Engineer: How does a small protein hold a β-sheet surface that exposes both greasy side chains and backbone groups needing hydrogen bonds? That is the problem for a 92-residue minibinder against ATP phosphoribosyltransferase from Pseudomonadota.

The target is: MLARRIQSVQQAQERKYIVFHAPKSALERIAQKLPGAESPTILPLPGSSDKVAVHVVSSERVFWNTLETIQELGASSILVLPIEKMLE

The starting binder is: SRVYVEAPGISADLAEEILKDLKNGGKPSPEVKAFLAASDAIMAIAEKAAKENKELVFTEKDVKEILKKNGQPPFPEVIDAFKGARVIVLNN

Analyst: The structures and binding effects are all computed rather than measured, and may be mistaken. Each mutant is compared with the parent, meaning the best design so far, and mutations are always in the binder.

Engineer: Binder Val5 pairs its backbone with target Ile78 and Val80 and rests on Leu79. Binder Ile10, in a loop, lies against target Tyr17 and pairs with Pro82 and Glu84. What do Val5→Trp and Ile10→Asn do to binding?

Analyst: Predicted binding becomes far weaker, with no reliable bound structure. Tryptophan may crowd the paired strands, while asparagine gives up nonpolar surface.

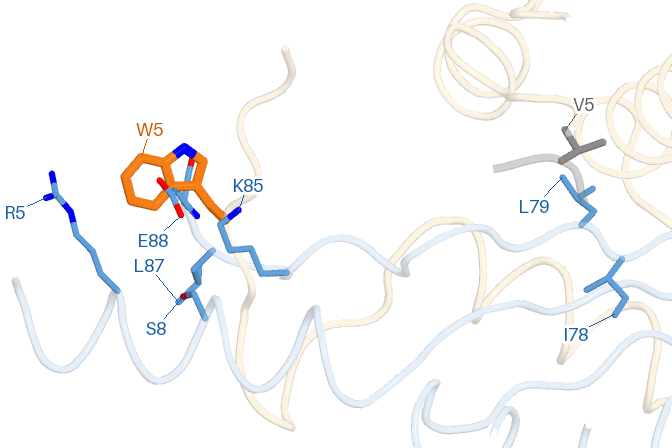
Val5→Trp overlaid on the parent's pose near target Ile78 and Leu79, with the old side chain gray, the new one orange and target residues blue. These views use one predicted model apiece and draw its polar contacts as dashes; the text follows the consensus of the predictions, so the two can differ.

Engineer: Binder Leu22 touches target Thr41 and Leu43, and binder Glu47 hydrogen-bonds to target His21 and Ser77. Do Leu22→Val and Glu47→Tyr damage the interface?

Analyst: Yes, binding is expected to suffer, and the binder's placement becomes uncertain. Valine has less reach, and tyrosine probably cannot reproduce the carboxylate's hydrogen bonds.

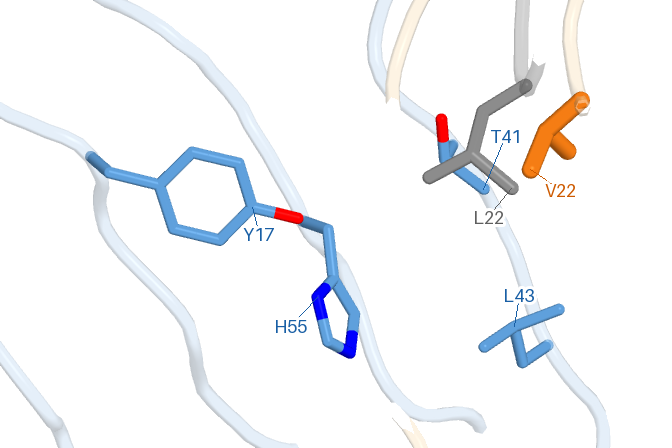
Leu22→Val beside target Tyr17, Thr41, Leu43 and His55.

Engineer: Binder Leu36, on the second helix, meets target Leu43, while Ile10 covers target Tyr17. Do Ile10→Tyr and Leu36→Ser give the target a stronger partner?

Analyst: No, a much weaker one is predicted, without a dependable pose. The ring may fit poorly at the loop, and serine would offer little to the target's leucine.

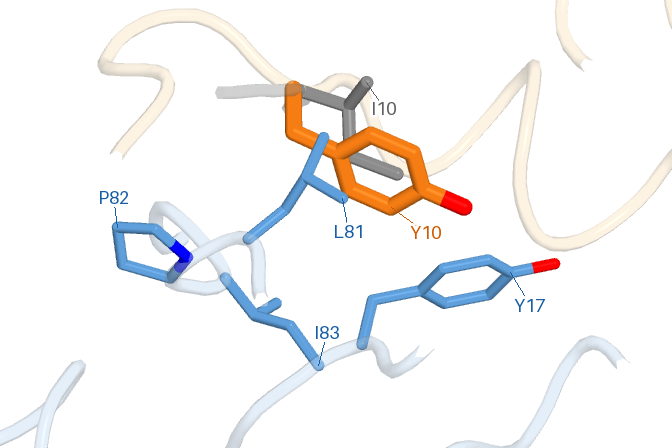
Ile10→Tyr among target Tyr17, Leu81, Pro82 and Ile83.

Engineer: Binder Arg2 leans on target Gln71, and binder Ser39 grazes target Val19 and Leu79. Is binding worse or better with Arg2→Glu and Ser39→Asp?

Analyst: Far worse in the prediction, which settles on no convincing complex. Burying aspartate beside nonpolar side chains could be costly, as could reversing the charge at position 2.

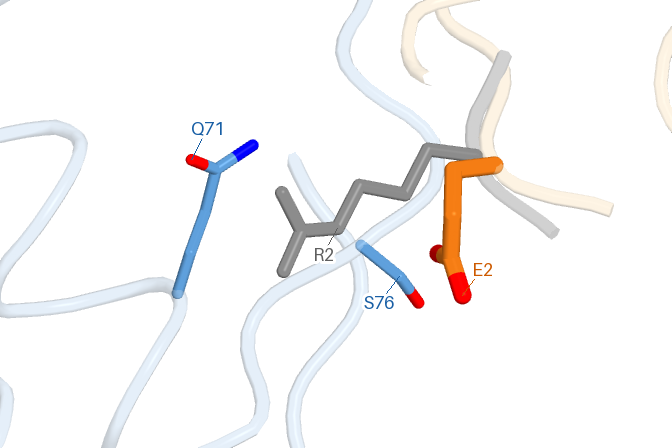
Arg2→Glu overlaid on the parent's pose near target Gln71 and Ser76.

Engineer: Binder Met43 lies across target Val19, Phe20, His21, Ser77 and Leu79, one helical turn from Ser39 at that patch's edge. Could Ser39→Phe and Met43→Tyr tighten the hold?

Analyst: No, the modelled hold is looser and the pose unresolved. Two aromatic rings may be more than the space between helix and sheet can take.

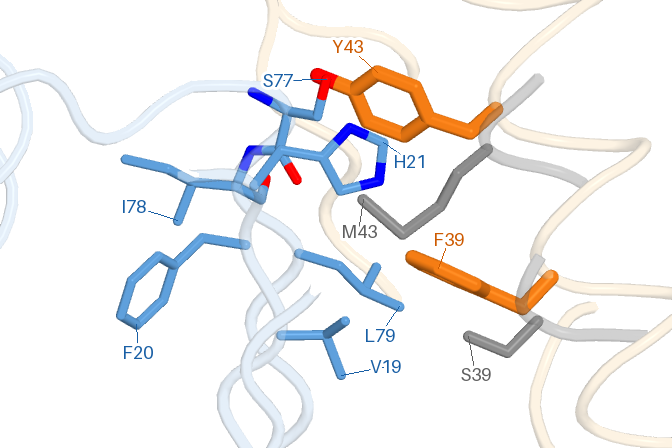
Ser39→Phe and Met43→Tyr facing target Val19, His21 and Leu79.

Engineer: Returning to the binder residues on target Tyr17 and Leu43, where does a mutant with Ile10→Lys and Leu36→His stand relative to the parent?

Analyst: Far behind in predicted binding, with no trustworthy placement. Charged or polar groups would have to shed water at these hydrophobic contacts, probably for little return.

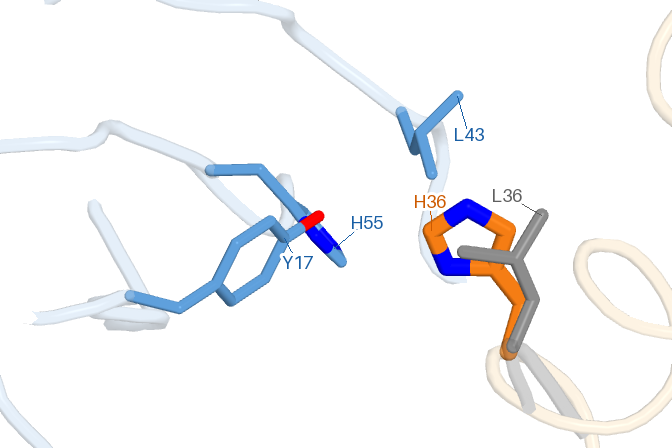
Leu36→His overlaid on the parent's pose near target Tyr17, Leu43 and His55.

Engineer: What follows from Arg2→Asn, at the contact with target Gln71, together with Ser39→Ala, at the fringe of target Val19 and Leu79?

Analyst: Predicted binding is essentially unchanged, so the parent stays. Asparagine still meets Gln71 and alanine brushes Leu79. Elsewhere, binder Ile88 gains target Trp64, while binder Glu47 loses its bond to target His21. Position 2 apparently needs no positive charge, and position 39 accepts another small residue.

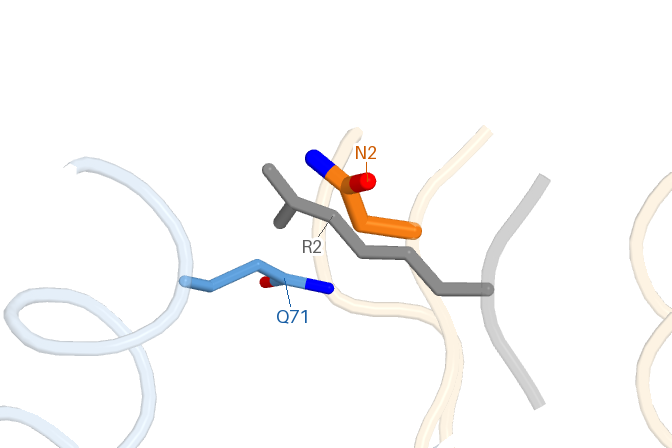
Arg2→Asn beside target Gln71.

Engineer: Binder Leu19 sits against target Tyr17 and Val57, and Met43 spans the patch around target Val19. Do Leu19→Met and Met43→His harm the interface?

Analyst: Yes, computed binding declines. Met19 keeps both neighbours, but His43 leaves target Val19, Phe20 and His21 while hydrogen-bonding to the backbone of Ser77. Binder Val3 also unpairs from target Ile78. The new bond probably fails to repay those losses.

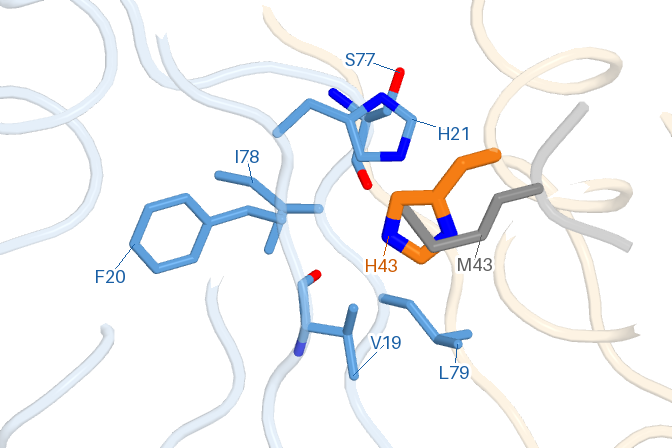
Met43→His with target Val19, Phe20, His21, Ser77 and Leu79.

Engineer: Binder Tyr4, on the first strand, contacts target Trp64 and Ile78, and Leu22 meets target Thr41 and Leu43. Do Tyr4→Ile and Leu22→Asp make a stronger partner?

Analyst: Yes, a stronger one is predicted, and it becomes the parent. Ile4 keeps Trp64, while Asp22 has no lasting contact. Binder Leu19 gains a backbone hydrogen bond to target Thr41, and Ile10 gains target Leu81. Isoleucine suits β-strands and the first helix may resettle, but neither mutation can be credited alone.

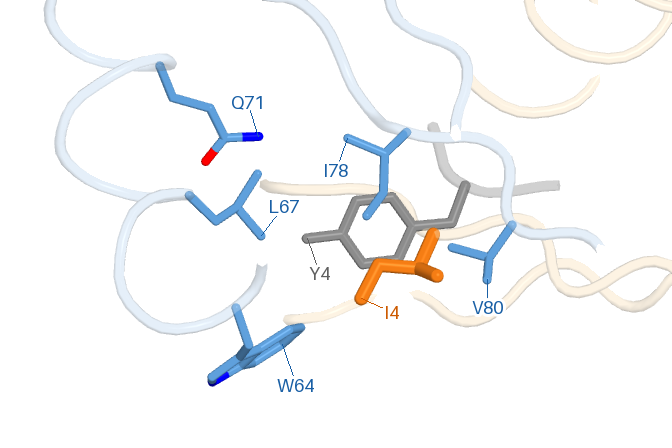
Tyr4→Ile near target Trp64, Leu67, Ile78 and Val80.

Engineer: Binder Val5 still pairs with the target strand and covers its Leu79, while Asp22 is free. Is binding better or worse with Val5→Gln and Asp22→Leu?

Analyst: Much worse, as modelled, with no clear docking arrangement. Since the starting design accommodates Leu22, suspicion falls on the polar glutamine beside Leu79.

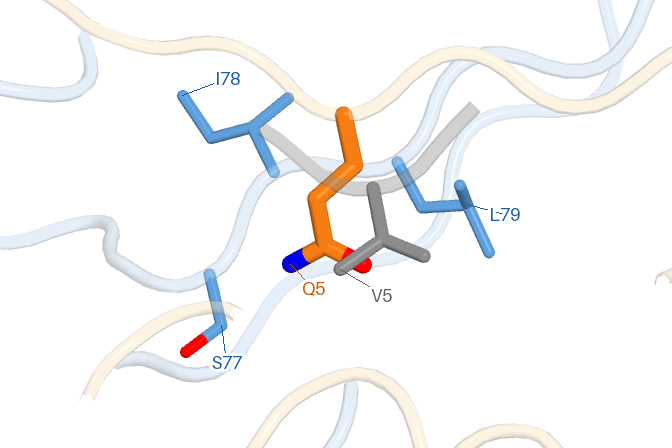
Val5→Gln against target Ser77, Ile78 and Leu79.

Engineer: Binder Leu19 now touches target Tyr17 and His55 besides bonding to Thr41, and Arg2 remains on target Gln71. Could Arg2→Gln and Leu19→Ala give a tighter grip?

Analyst: No, the predicted grip loosens. Glutamine keeps Gln71, but alanine only skims Thr41, and binder Asp40 loses target Leu45. A methyl group is probably too short to reach the two rings.

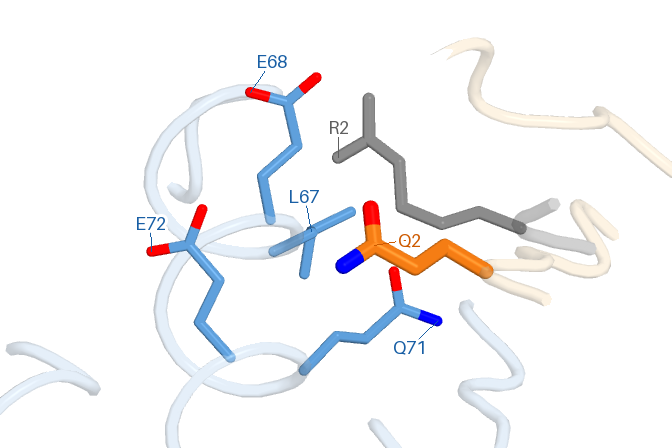
Arg2→Gln near target Leu67, Glu68 and Gln71.

Engineer: Binder Ile10 nestles among target Tyr17, Leu81 and Ile83, while binder Ala12 lightly touches target Ile83, Glu84 and Lys85. Where do Ile10→Phe and Ala12→Phe leave the mutant?

Analyst: Far behind the parent in computed binding, and without a credible pose. Being hydrophobic seems insufficient here, as the rings may disrupt the loop's backbone pairing.

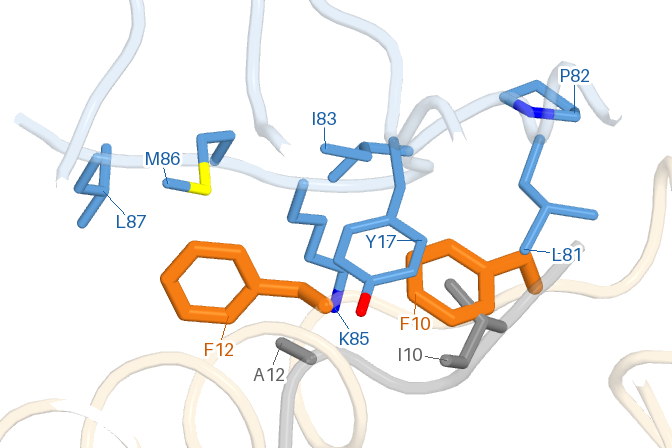
Ile10→Phe and Ala12→Phe near target Tyr17, Leu81, Ile83 and Met86.

Engineer: Binder Glu17 makes no persistent contact, and Met43 covers target Val19, Phe20, His21 and Leu79. How do Glu17→Lys and Met43→Leu affect binding?

Analyst: It is predicted to weaken. The leucine trades target Phe20 for Ser77 and Ile78, while binder Leu19 loses target His55 and its bond to Thr41. The charge reversal might disturb the first helix, but the contacts do not settle the cause.

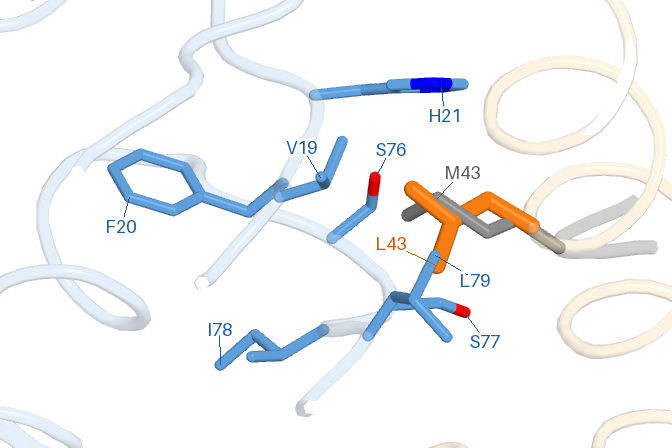
Met43→Leu with target Val19, His21, Ser77, Ile78 and Leu79.

Engineer: Binder Gly9 just reaches target Leu81 and Pro82, and Asp22 has no steady partner. Do Gly9→Asp and Asp22→Glu damage the interface?

Analyst: Yes, binding is expected to suffer greatly. Asp9 meets Pro82 and Glu22 reaches target Thr41, yet binder Val3 loses target Ser77 and its pairing with Ile78. An acid near target Glu84 may be repelled, shifting the strand.

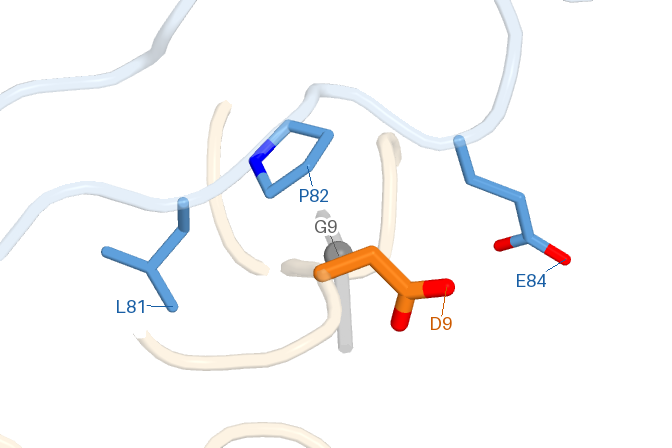
Gly9→Asp beside target Leu81, Pro82 and Glu84.

Engineer: Binder Ser11 grazes target Glu84, next to Ile10 in its niche of target Tyr17, Leu81 and Ile83. Do Ile10→Val and Ser11→Thr offer a stronger partner?

Analyst: No, a far weaker one by prediction, with no secure pose. The niche may need the carbon that valine lacks, or threonine's branching may strain the loop.

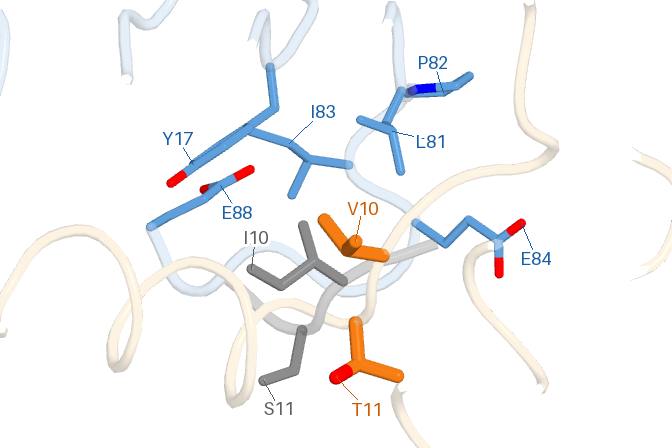
Ile10→Val and Ser11→Thr near target Tyr17, Leu81, Ile83 and Glu84.

Engineer: Binder Glu6 sits near the like-charged target Glu60, and binder Phe82 rests on target Leu79. Is binding worse or better with Glu6→Arg and Phe82→Trp?

Analyst: Much worse in the model, which cannot place the binder reliably. Arginine should relieve the repulsion, so the bulkier tryptophan is a plausible cause, though the two are not separated.

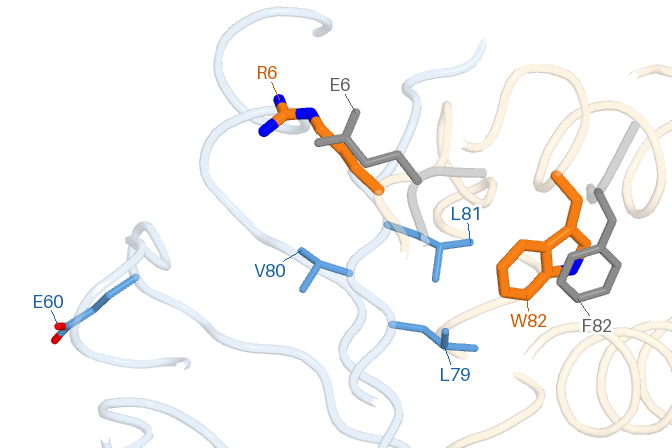
Glu6→Arg and Phe82→Trp with target Glu60, Leu79, Val80 and Leu81.

Engineer: Take Gly9 again, skirting target Leu81 and Pro82, and Met43, on target Val19, Phe20, His21 and Leu79. Could Gly9→Ser and Met43→Leu tighten the hold?

Analyst: Yes, the predicted hold is tighter, and both carry forward. Leucine keeps methionine's neighbours, serine adds a light touch on target Glu84, and binder Glu47 gains target Ser76. Serine may steady the loop. The same leucine loses ground alongside Glu17→Lys, so the accompanying mutation matters, and leucine's own effect is unknown.

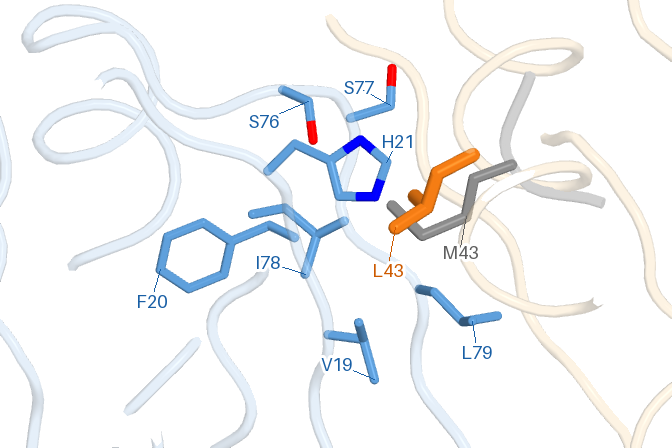
Met43→Leu facing target Val19, Phe20, His21 and Leu79.

Engineer: Which design is best overall?

Analyst: The one carrying Tyr4→Ile, Gly9→Ser, Leu22→Asp and Met43→Leu. It is predicted to bind far better than the start, with a confidently modelled interface.

Its sequence is: SRVIVEAPSISADLAEEILKDDKNGGKPSPEVKAFLAASDAILAIAEKAAKENKELVFTEKDVKEILKKNGQPPFPEVIDAFKGARVIVLNN

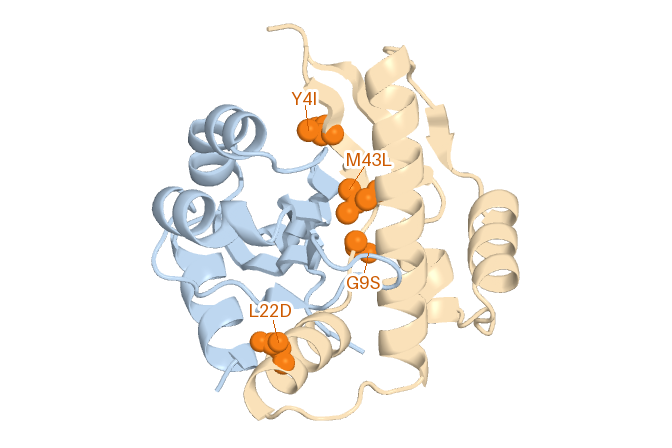
The final complex, with the target pale blue, the binder pale orange and side chains that differ from the start as orange spheres.

Engineer: What does this target want from a binder?

Analyst: The predictions favor backbone pairing along target Ile78, Val80, Pro82 and Glu84, supplied by binder Val5, Ala7, Ile10 and Ala12. Branched hydrophobic side chains accompany it: Ile4 on target Trp64, Val5 on target Leu79, and Ile10 among target Tyr17, Leu81 and Ile83. Every mutant replacing Val5 or Ile10 falls far behind, although each carries a second mutation.

On the binder's helices, they favor leucine at 19 against target Tyr17 and His55, leucine at 36 against target Leu43, a small residue at 39, and leucine or methionine at 43 over target Val19 and Leu79. Binder Asp40 and Glu47 add hydrogen bonds to target His21 and Ser77, respectively. Binder positions 2 and 22 accept some polar residues.

With the caution that paired mutations require, the predictions argue against aromatic bulk at binder positions 5, 10, 39 and 43, polar replacements in the hydrophobic contacts, and acids at 9 or 39. They also disfavor gaining a side-chain contact at the expense of the strand pairing.